The starting design was an 87-residue minibinder that laid a five-stranded sheet and its loops against a DNA-binding protein, possibly one domain of it. All structures and effects on binding described here were computed, and none was measured.

Target: MSLDTFGQPCGTPRWRMVHPHRQRVTMALLRCQVCTVQLKRTDGILFLETAGEEGYDGPVKTAQPPVCLEHARMAAGRCPRFRARGHVALLATRFPLYGVIGHAYQWSANGLQALSDMDSPIPYRHPQIGMFLASQLVRELREYKVVNLDDLVPAA

Starting binder: QPYYFDKDVKLVTIIAYDDDDEAEGLIQILYDKDGKVIRSLNVYDNPKKAKLEVYEFDPKTGKSVLIGEYDNLTADEVLAKVRKLLK

Co-folded model of the target and the binder:
Amino acid sequence: MSLDTFGQPCGTPRWRMVHPHRQRVTMALLRCQVCTVQLKRTDGILFLETAGEEGYDGPVKTAQPPVCLEHARMAAGRCPRFRARGHVALLATRFPLYGVIGHAYQWSANGLQALSDMDSPIPYRHPQIGMFLASQLVRELREYKVVNLDDLVPAA
Amino acid sequence: QPYYFDKDVKLVTIIAYDDDDEAEGLIQILYDKDGKVIRSLNVYDNPKKAKLEVYEFDPKTGKSVLIGEYDNLTADEVLAKVRKLLK
Repeated sequence: MSLDTFGQPCGTPRWRMVHPHRQRVTMALLRCQVCTVQLKRTDGILFLETAGEEGYDGPVKTAQPPVCLEHARMAAGRCPRFRARGHVALLATRFPLYGVIGHAYQWSANGLQALSDMDSPIPYRHPQIGMFLASQLVRELREYKVVNLDDLVPAA
Repeated sequence: QPYYFDKDVKLVTIIAYDDDDEAEGLIQILYDKDGKVIRSLNVYDNPKKAKLEVYEFDPKTGKSVLIGEYDNLTADEVLAKVRKLLK
């Protein structure tokens, strides 16, 4: 059975639940989010983003794990979100872990309660980082090139 | 939808930083009231020489407290520190 990313429309992870374990593993180990193959390109690690109005000229924070070239091309051509809004392929050469998306907690009359929905990443250096239970890892793409997927050559 | 922990749980967070002061690992350990590990998350594959910061969240106060800071640990020292915390 296909879980989230394989059998579902790409590009709306914000409106549906992302499988937390898969996201963490692929983001941490730099595996393709679609097929889990270990990514080994010497020219960088490929990430897909939706096209933005501002373009991409500075650091990019992303909870979208990387993709292999095959599945990047598939997603760019077939994912309804990328078809509707466009895609940008980022070939990153520096992409440290930045922080987490997770749950903040507070005491309430009914016990410990989640404070908020997490739409924004919390950096590891946040003074209260230890109050968040991580569900997703976030990388910051600090050095990257915007590339055309058609110009790339398969790694092997 | 609301998500509740037992008020007596404890969350420990370990962040590992490399020589360039960039985060390379995250470990979280959730303990029950008796100190038993009930959940752990470890995304720190192949530990290297690192600085570790260890935080403890107290759900009763809602505060995260830095309880340990360890500079220039070797890979073996990192592994030993993490193993101790997982027990």

Binder I15, A23 and L26 gathered around target Y124, while binder Q28 hydrogen-bonded to the target backbone at F132 and A134. In the binder's loops, F5 nestled against target Y105, L112 and L133, and E22 formed salt bridges with target R94 and R142.

Step 1 introduced E24V/G62N into the binder. E24 had grazed target L97, and G62 had no steady partner. Predicted binding was about unchanged, and the starting design was kept. N62 met target Q106 and hydrogen-bonded to the W107 backbone, while binder V9 replaced F5 against target L112, so gains and losses may have cancelled.

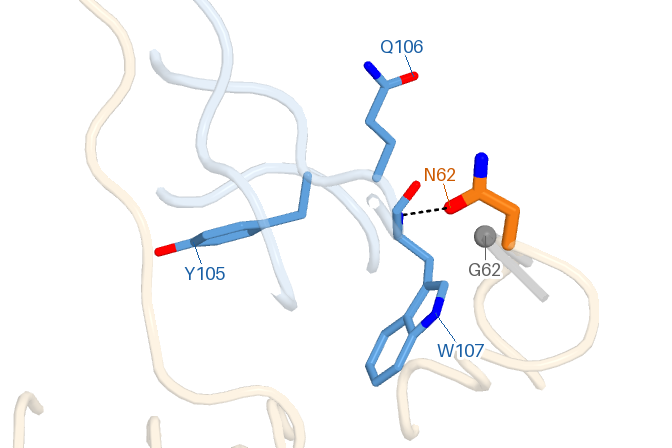
G62N beside target Y105, Q106 and W107, with the old side chain gray, the new one orange and target residues blue. Throughout, dashed lines are the polar contacts of just the one model drawn; the text counts only contacts that most of the models share.

Step 2 combined D21E/Q28I/D45F/F57Y. D21 had paired with target R125, Q28 had bonded to the target backbone, D45 had rested on target L29, and F57 had brushed target Y105, L112, G130 and M131. The calculation strongly disfavored the set and gave no reliable pose. Isoleucine cannot make glutamine's side-chain hydrogen bonds, one plausible cause among four mutations.

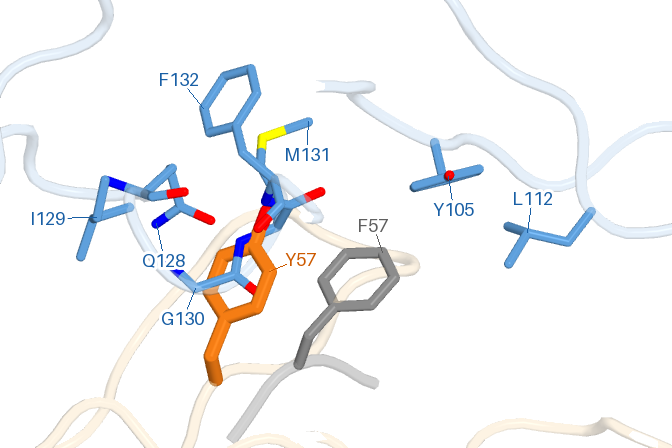
F57Y laid onto the earlier pose, near target Y105, L112 and M131.

Step 3 tried Y4E/F57L. Y4 had leaned on target N110 and Q113, while F57 made only glancing contacts. The pair was predicted to stabilize the complex and was carried forward. E4 only skimmed target L112, but L57 settled against target Y105 and M131, and binder P2 and Y3 gained contacts with target H103 and Y105, respectively. Leucine may fit this hydrophobic patch better than a rigid ring, though neither mutation was tested alone.

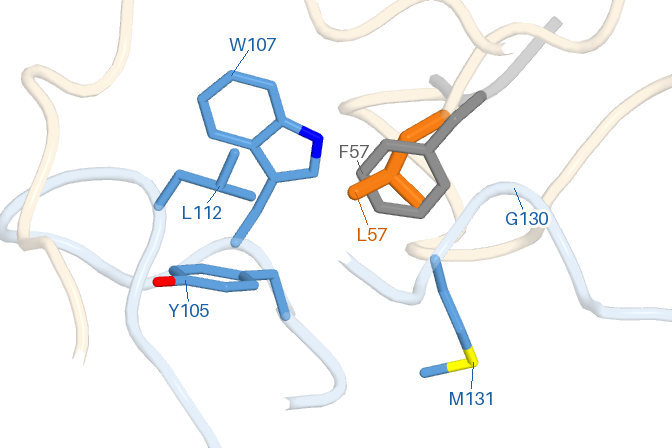
F57L among target Y105, W107, L112 and M131.

In step 4, V9I/E24N/I38A/D45G, V9 had lain against target L112, E24 and D45 had grazed target L97 and L29, and I38 had no lasting contact. A large destabilization was predicted, and the set was dropped. With no dependable pose, the cause stayed unclear, although alanine and glycine might have loosened the binder's own fold.

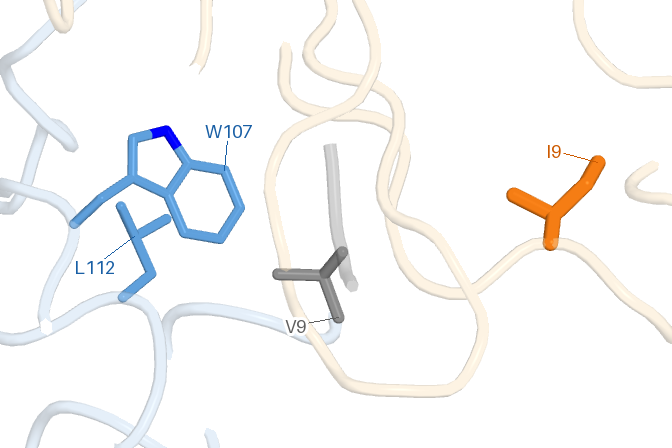
V9I laid onto the earlier pose, beside target W107 and L112.

Step 5 changed that noncontacting strand position alone, with I38S. The calculation was essentially indifferent, so isoleucine stayed. S38 also found no partner, although the pose shifted and binder D8 gained a backbone hydrogen bond with target L112. This tolerance suggested that losing the bulk of I38 did not alone explain step 4.

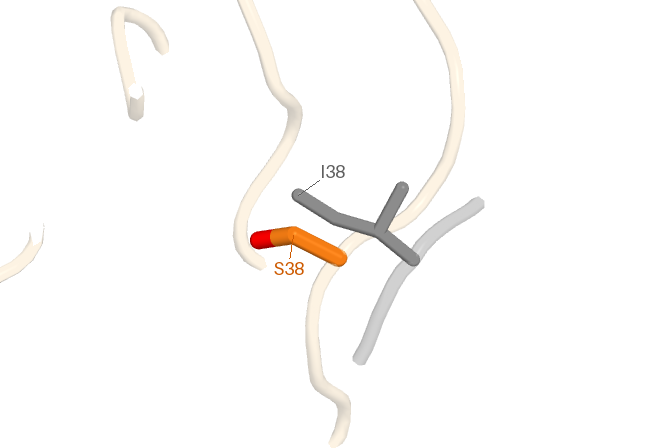
I38S, with no target residue close enough to draw.

Step 6 made P2D/L57P. P2 had contacted target H103 and A114, and L57 target Y105 and M131. The pair was heavily disfavored by the calculation and could not be placed reliably. Proline lacks the amide hydrogen used in strand pairing, so L57P may have disrupted the binder's fourth strand.

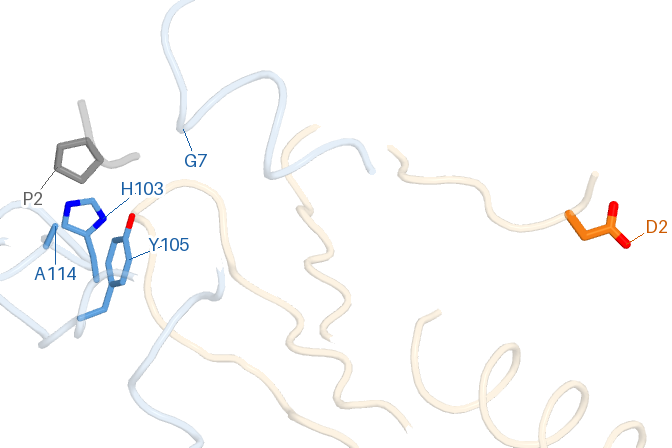
P2D laid onto the earlier pose, near target H103, Y105 and A114.

Step 7, N46D, altered a loop residue with no steady target contact. The calculation favored it, and it joined the best design so far. D46 made no steady contact either, so the contacts did not explain the gain.

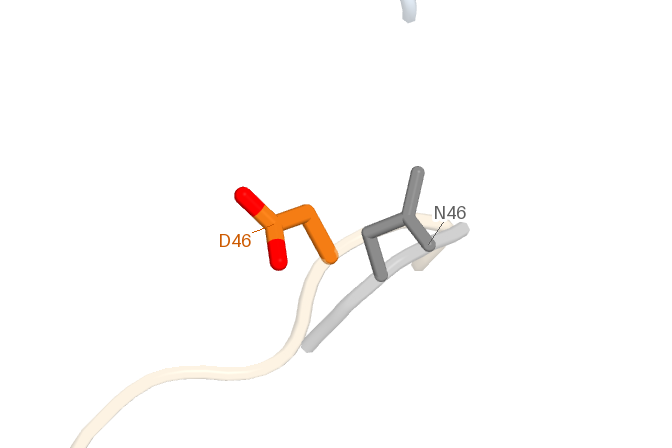
N46D, with no target residue within drawing range.

Step 8 tested E22D/S64P. E22 had bridged target R94 and R142, and S64 had hydrogen-bonded to target Q128 and G130. The mutations were predicted to destabilize the complex and were discarded. D22 kept only the R142 salt bridge, P64 remained in contact but lost both hydrogen bonds, and binder Y55 left target I129. The missing polar contacts probably contributed, since proline has neither serine's hydroxyl nor its amide hydrogen.

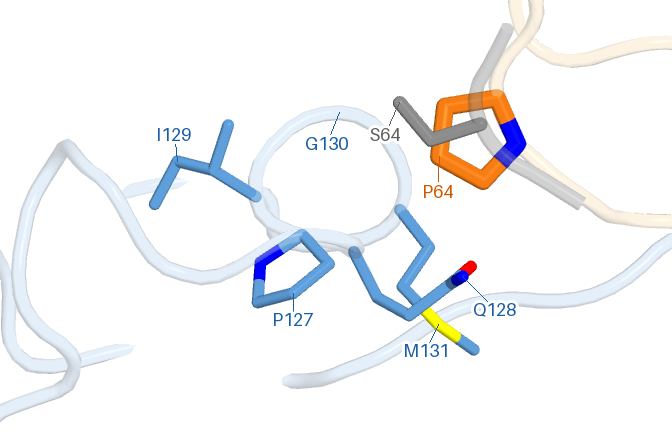
S64P beside target Q128, I129 and G130.

Step 9 brought D6L/E22Y/Q28M/L57V. D6 had skimmed target N110, G111 and L112, E22 and Q28 had held their polar contacts, and L57 had touched target L112 and M131. The calculation disfavored this variant by a wide margin. No trustworthy pose emerged, but removing both the charge of E22 and the amide of Q28 was a likely burden.

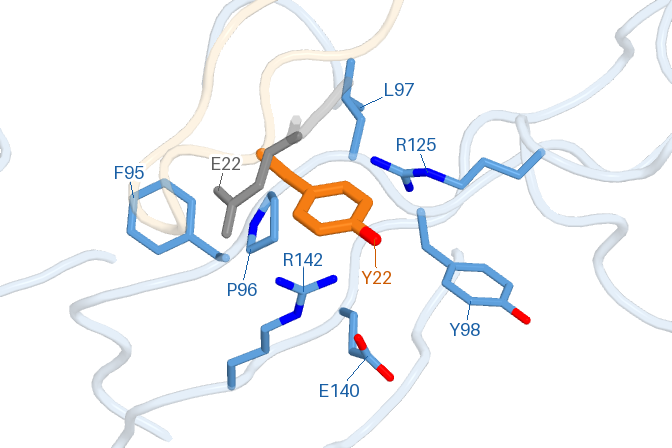
E22Y laid onto the earlier pose, near target P96, L97 and R142.

Step 10 paired Y3P/G62N. The backbone of Y3 had bonded to target Y105, and G62 had only brushed target W107. Predicted to stabilize the complex, both mutations were kept. P3 preserved the backbone bond, while N62 lay against target Q106 and W107 and hydrogen-bonded to the latter's backbone. Binder L57 also engaged W107, leaving target L112. Because G62N had brought no net gain in step 1, the benefit may have depended on proline stiffening the loop or on the other changed residues.

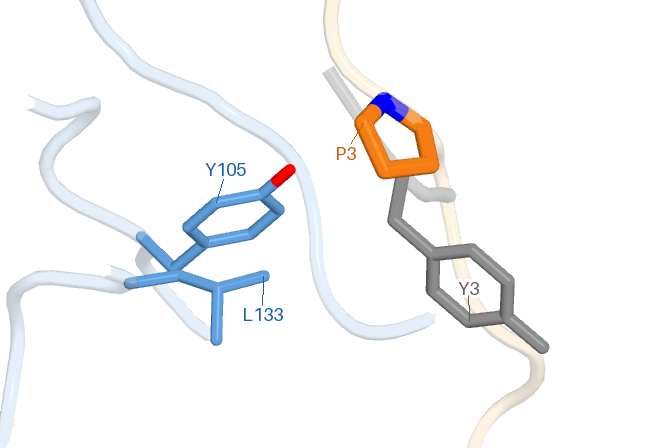
Y3P with target Y105 and L133.

Step 11 applied Y17W/V43A/Y44F/E56F. Y17 had rested on target R125, and V43 on target R24, A28 and L137, while the other two had no steady partners. The calculation favored the set, making it the best design so far. W17 spanned target Y124 and R125, whereas A43 and F44 made faint contacts and F56 nothing steady. Binder L11 reached target L112, and binder A23 gained a backbone bond with target L97, though L57 lost some contacts. The broader indole ring may have helped, but its share could not be separated.

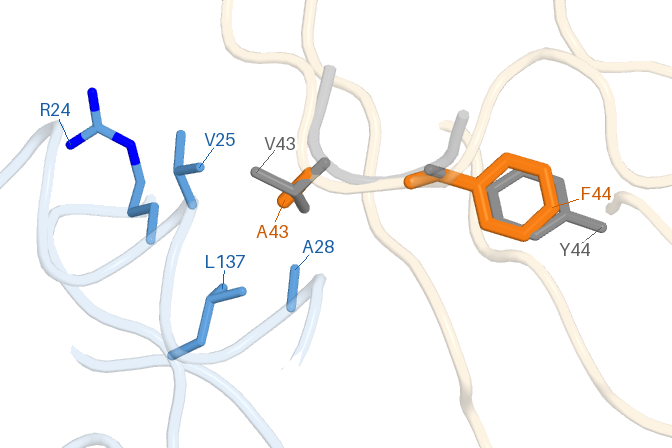
V43A and Y44F near target R24, A28 and L137.

In step 12, D6S/V9T, D6 had lightly touched target W107, G111 and L112, and V9 had sat against W107 and L112. Predicted stability hardly moved, and neither mutation was retained. The more polar T9 only grazed those partners, and binder L11 lost target L112, suggesting that this packing had some slack.

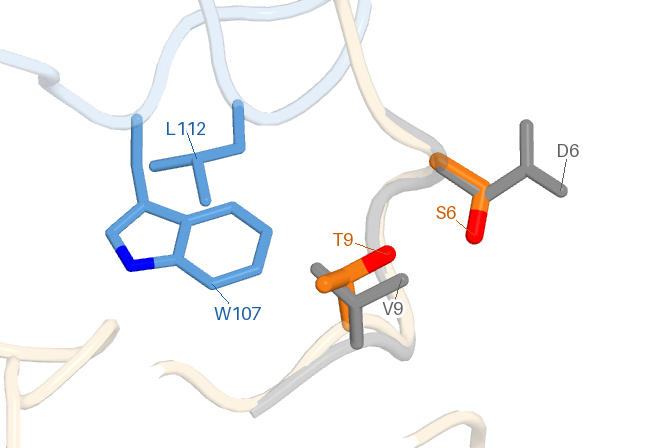
D6S and V9T beside target W107 and L112.

Step 13 examined K10R/E24V. K10 had no regular partner, and E24 had just reached target L97. The calculation neither favored nor disfavored the pair, which was left behind. R10 brushed target W107 and V24 still grazed L97, so both positions seemed peripheral.

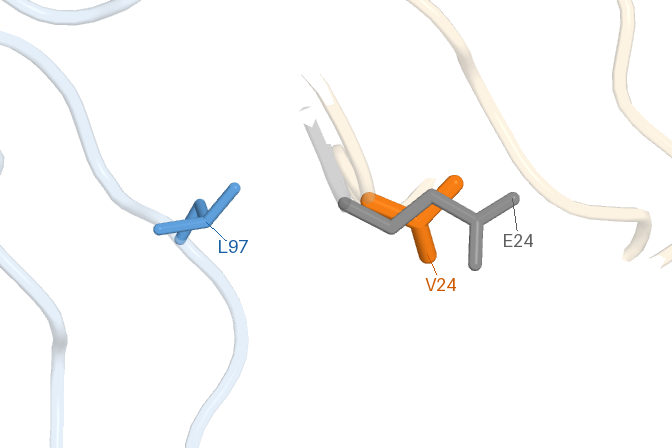
E24V next to target L97.

Step 14 restored starting residues through E4Y/A43V/L57F/N62G. E4 had touched target Q113, A43 had made only faint contacts, L57 had met target W107 and M131, and N62 had held target Q106 and W107. The reversal was disfavored by the calculation and set aside. V43 regained target A28 and F57 lay on target G130 and M131, but binder positions 9, 57 and 62 all let go of target W107. A new contact there from binder K7 apparently did not compensate.

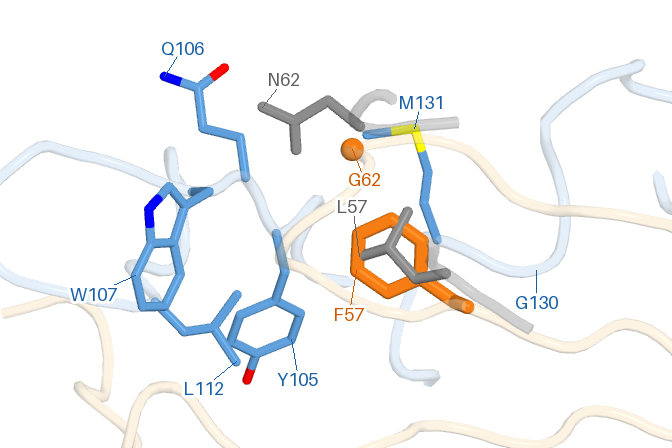
L57F and N62G near target Q106, W107 and M131.

Step 15 introduced F5Y/K7V/E22D/Q28Y. F5 had occupied the target's Y105, L112 and L133 patch, K7 had grazed target W107 and G111, and E22 and Q28 had retained their polar contacts. The set was predicted to destabilize the complex greatly. V7 met target N110 and G111, and D22 kept both salt bridges this time. However, Y5 lost target L133 and Y28 lost the bond to target F132, making the two tyrosines the likelier causes.

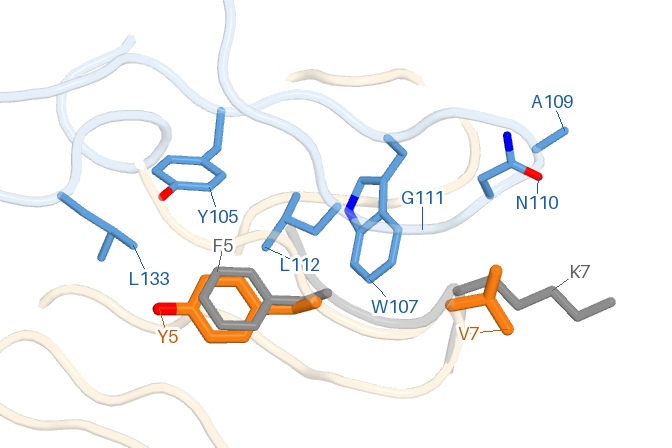
F5Y and K7V among target Y105, N110, G111, L112 and L133.

Step 16 made P2D/P3Y/A43V/N62G. P2 had rested on target H103 and A114, P3 had bonded to target Y105, A43 had skimmed target R24, A28 and L137, and N62 had engaged target Q106 and W107. Computed binding stayed about level, and the mutations were not adopted. D2 took over the Y105 bond, Y3 bonded to target A114, and V43 packed more closely, perhaps offsetting the loss of N62. By inference, L57P was the main problem in step 6, and E4Y or L57F in step 14.

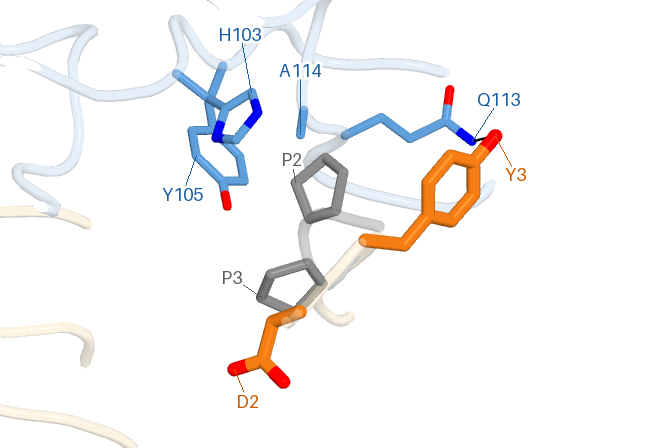
P3Y and P2D near target H103, Y105 and A114.

The best design overall came from step 11 and carried Y3P/Y4E/Y17W/V43A/Y44F/N46D/E56F/F57L/G62N. The calculation strongly favored it over the start and predicted its interface with confidence.

Final binder: QPPEFDKDVKLVTIIAWDDDDEAEGLIQILYDKDGKVIRSLNAFDDPKKAKLEVYFLDPKTNKSVLIGEYDNLTADEVLAKVRKLLK

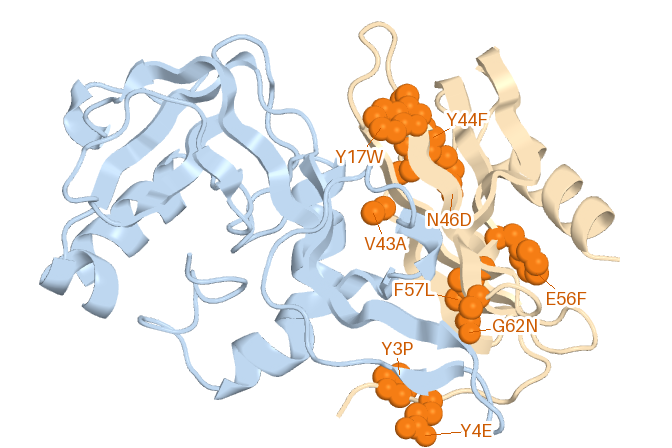
The whole final complex, with the target pale blue, the binder pale orange and side chains that differ from the start as orange spheres.

For this target, the predictions favored hydrophobic packing anchored by a few polar residues. Binder F5, V9, L11 and L57 covered the target surface around Y105, W107, L112 and M131, while binder I15, L26 and a large aromatic at 17 surrounded target Y124. The favored designs kept an acid at binder position 22 for target R94 and R142, with glutamine at 28 and serine at 64 bonding to the target backbone. Asparagine at 62 added a similar bond but appeared replaceable. The calculation disfavored variants that put proline at strand positions 57 or 64, or replaced binder Q28 or D45, although each of these warnings came from mutations made in combination.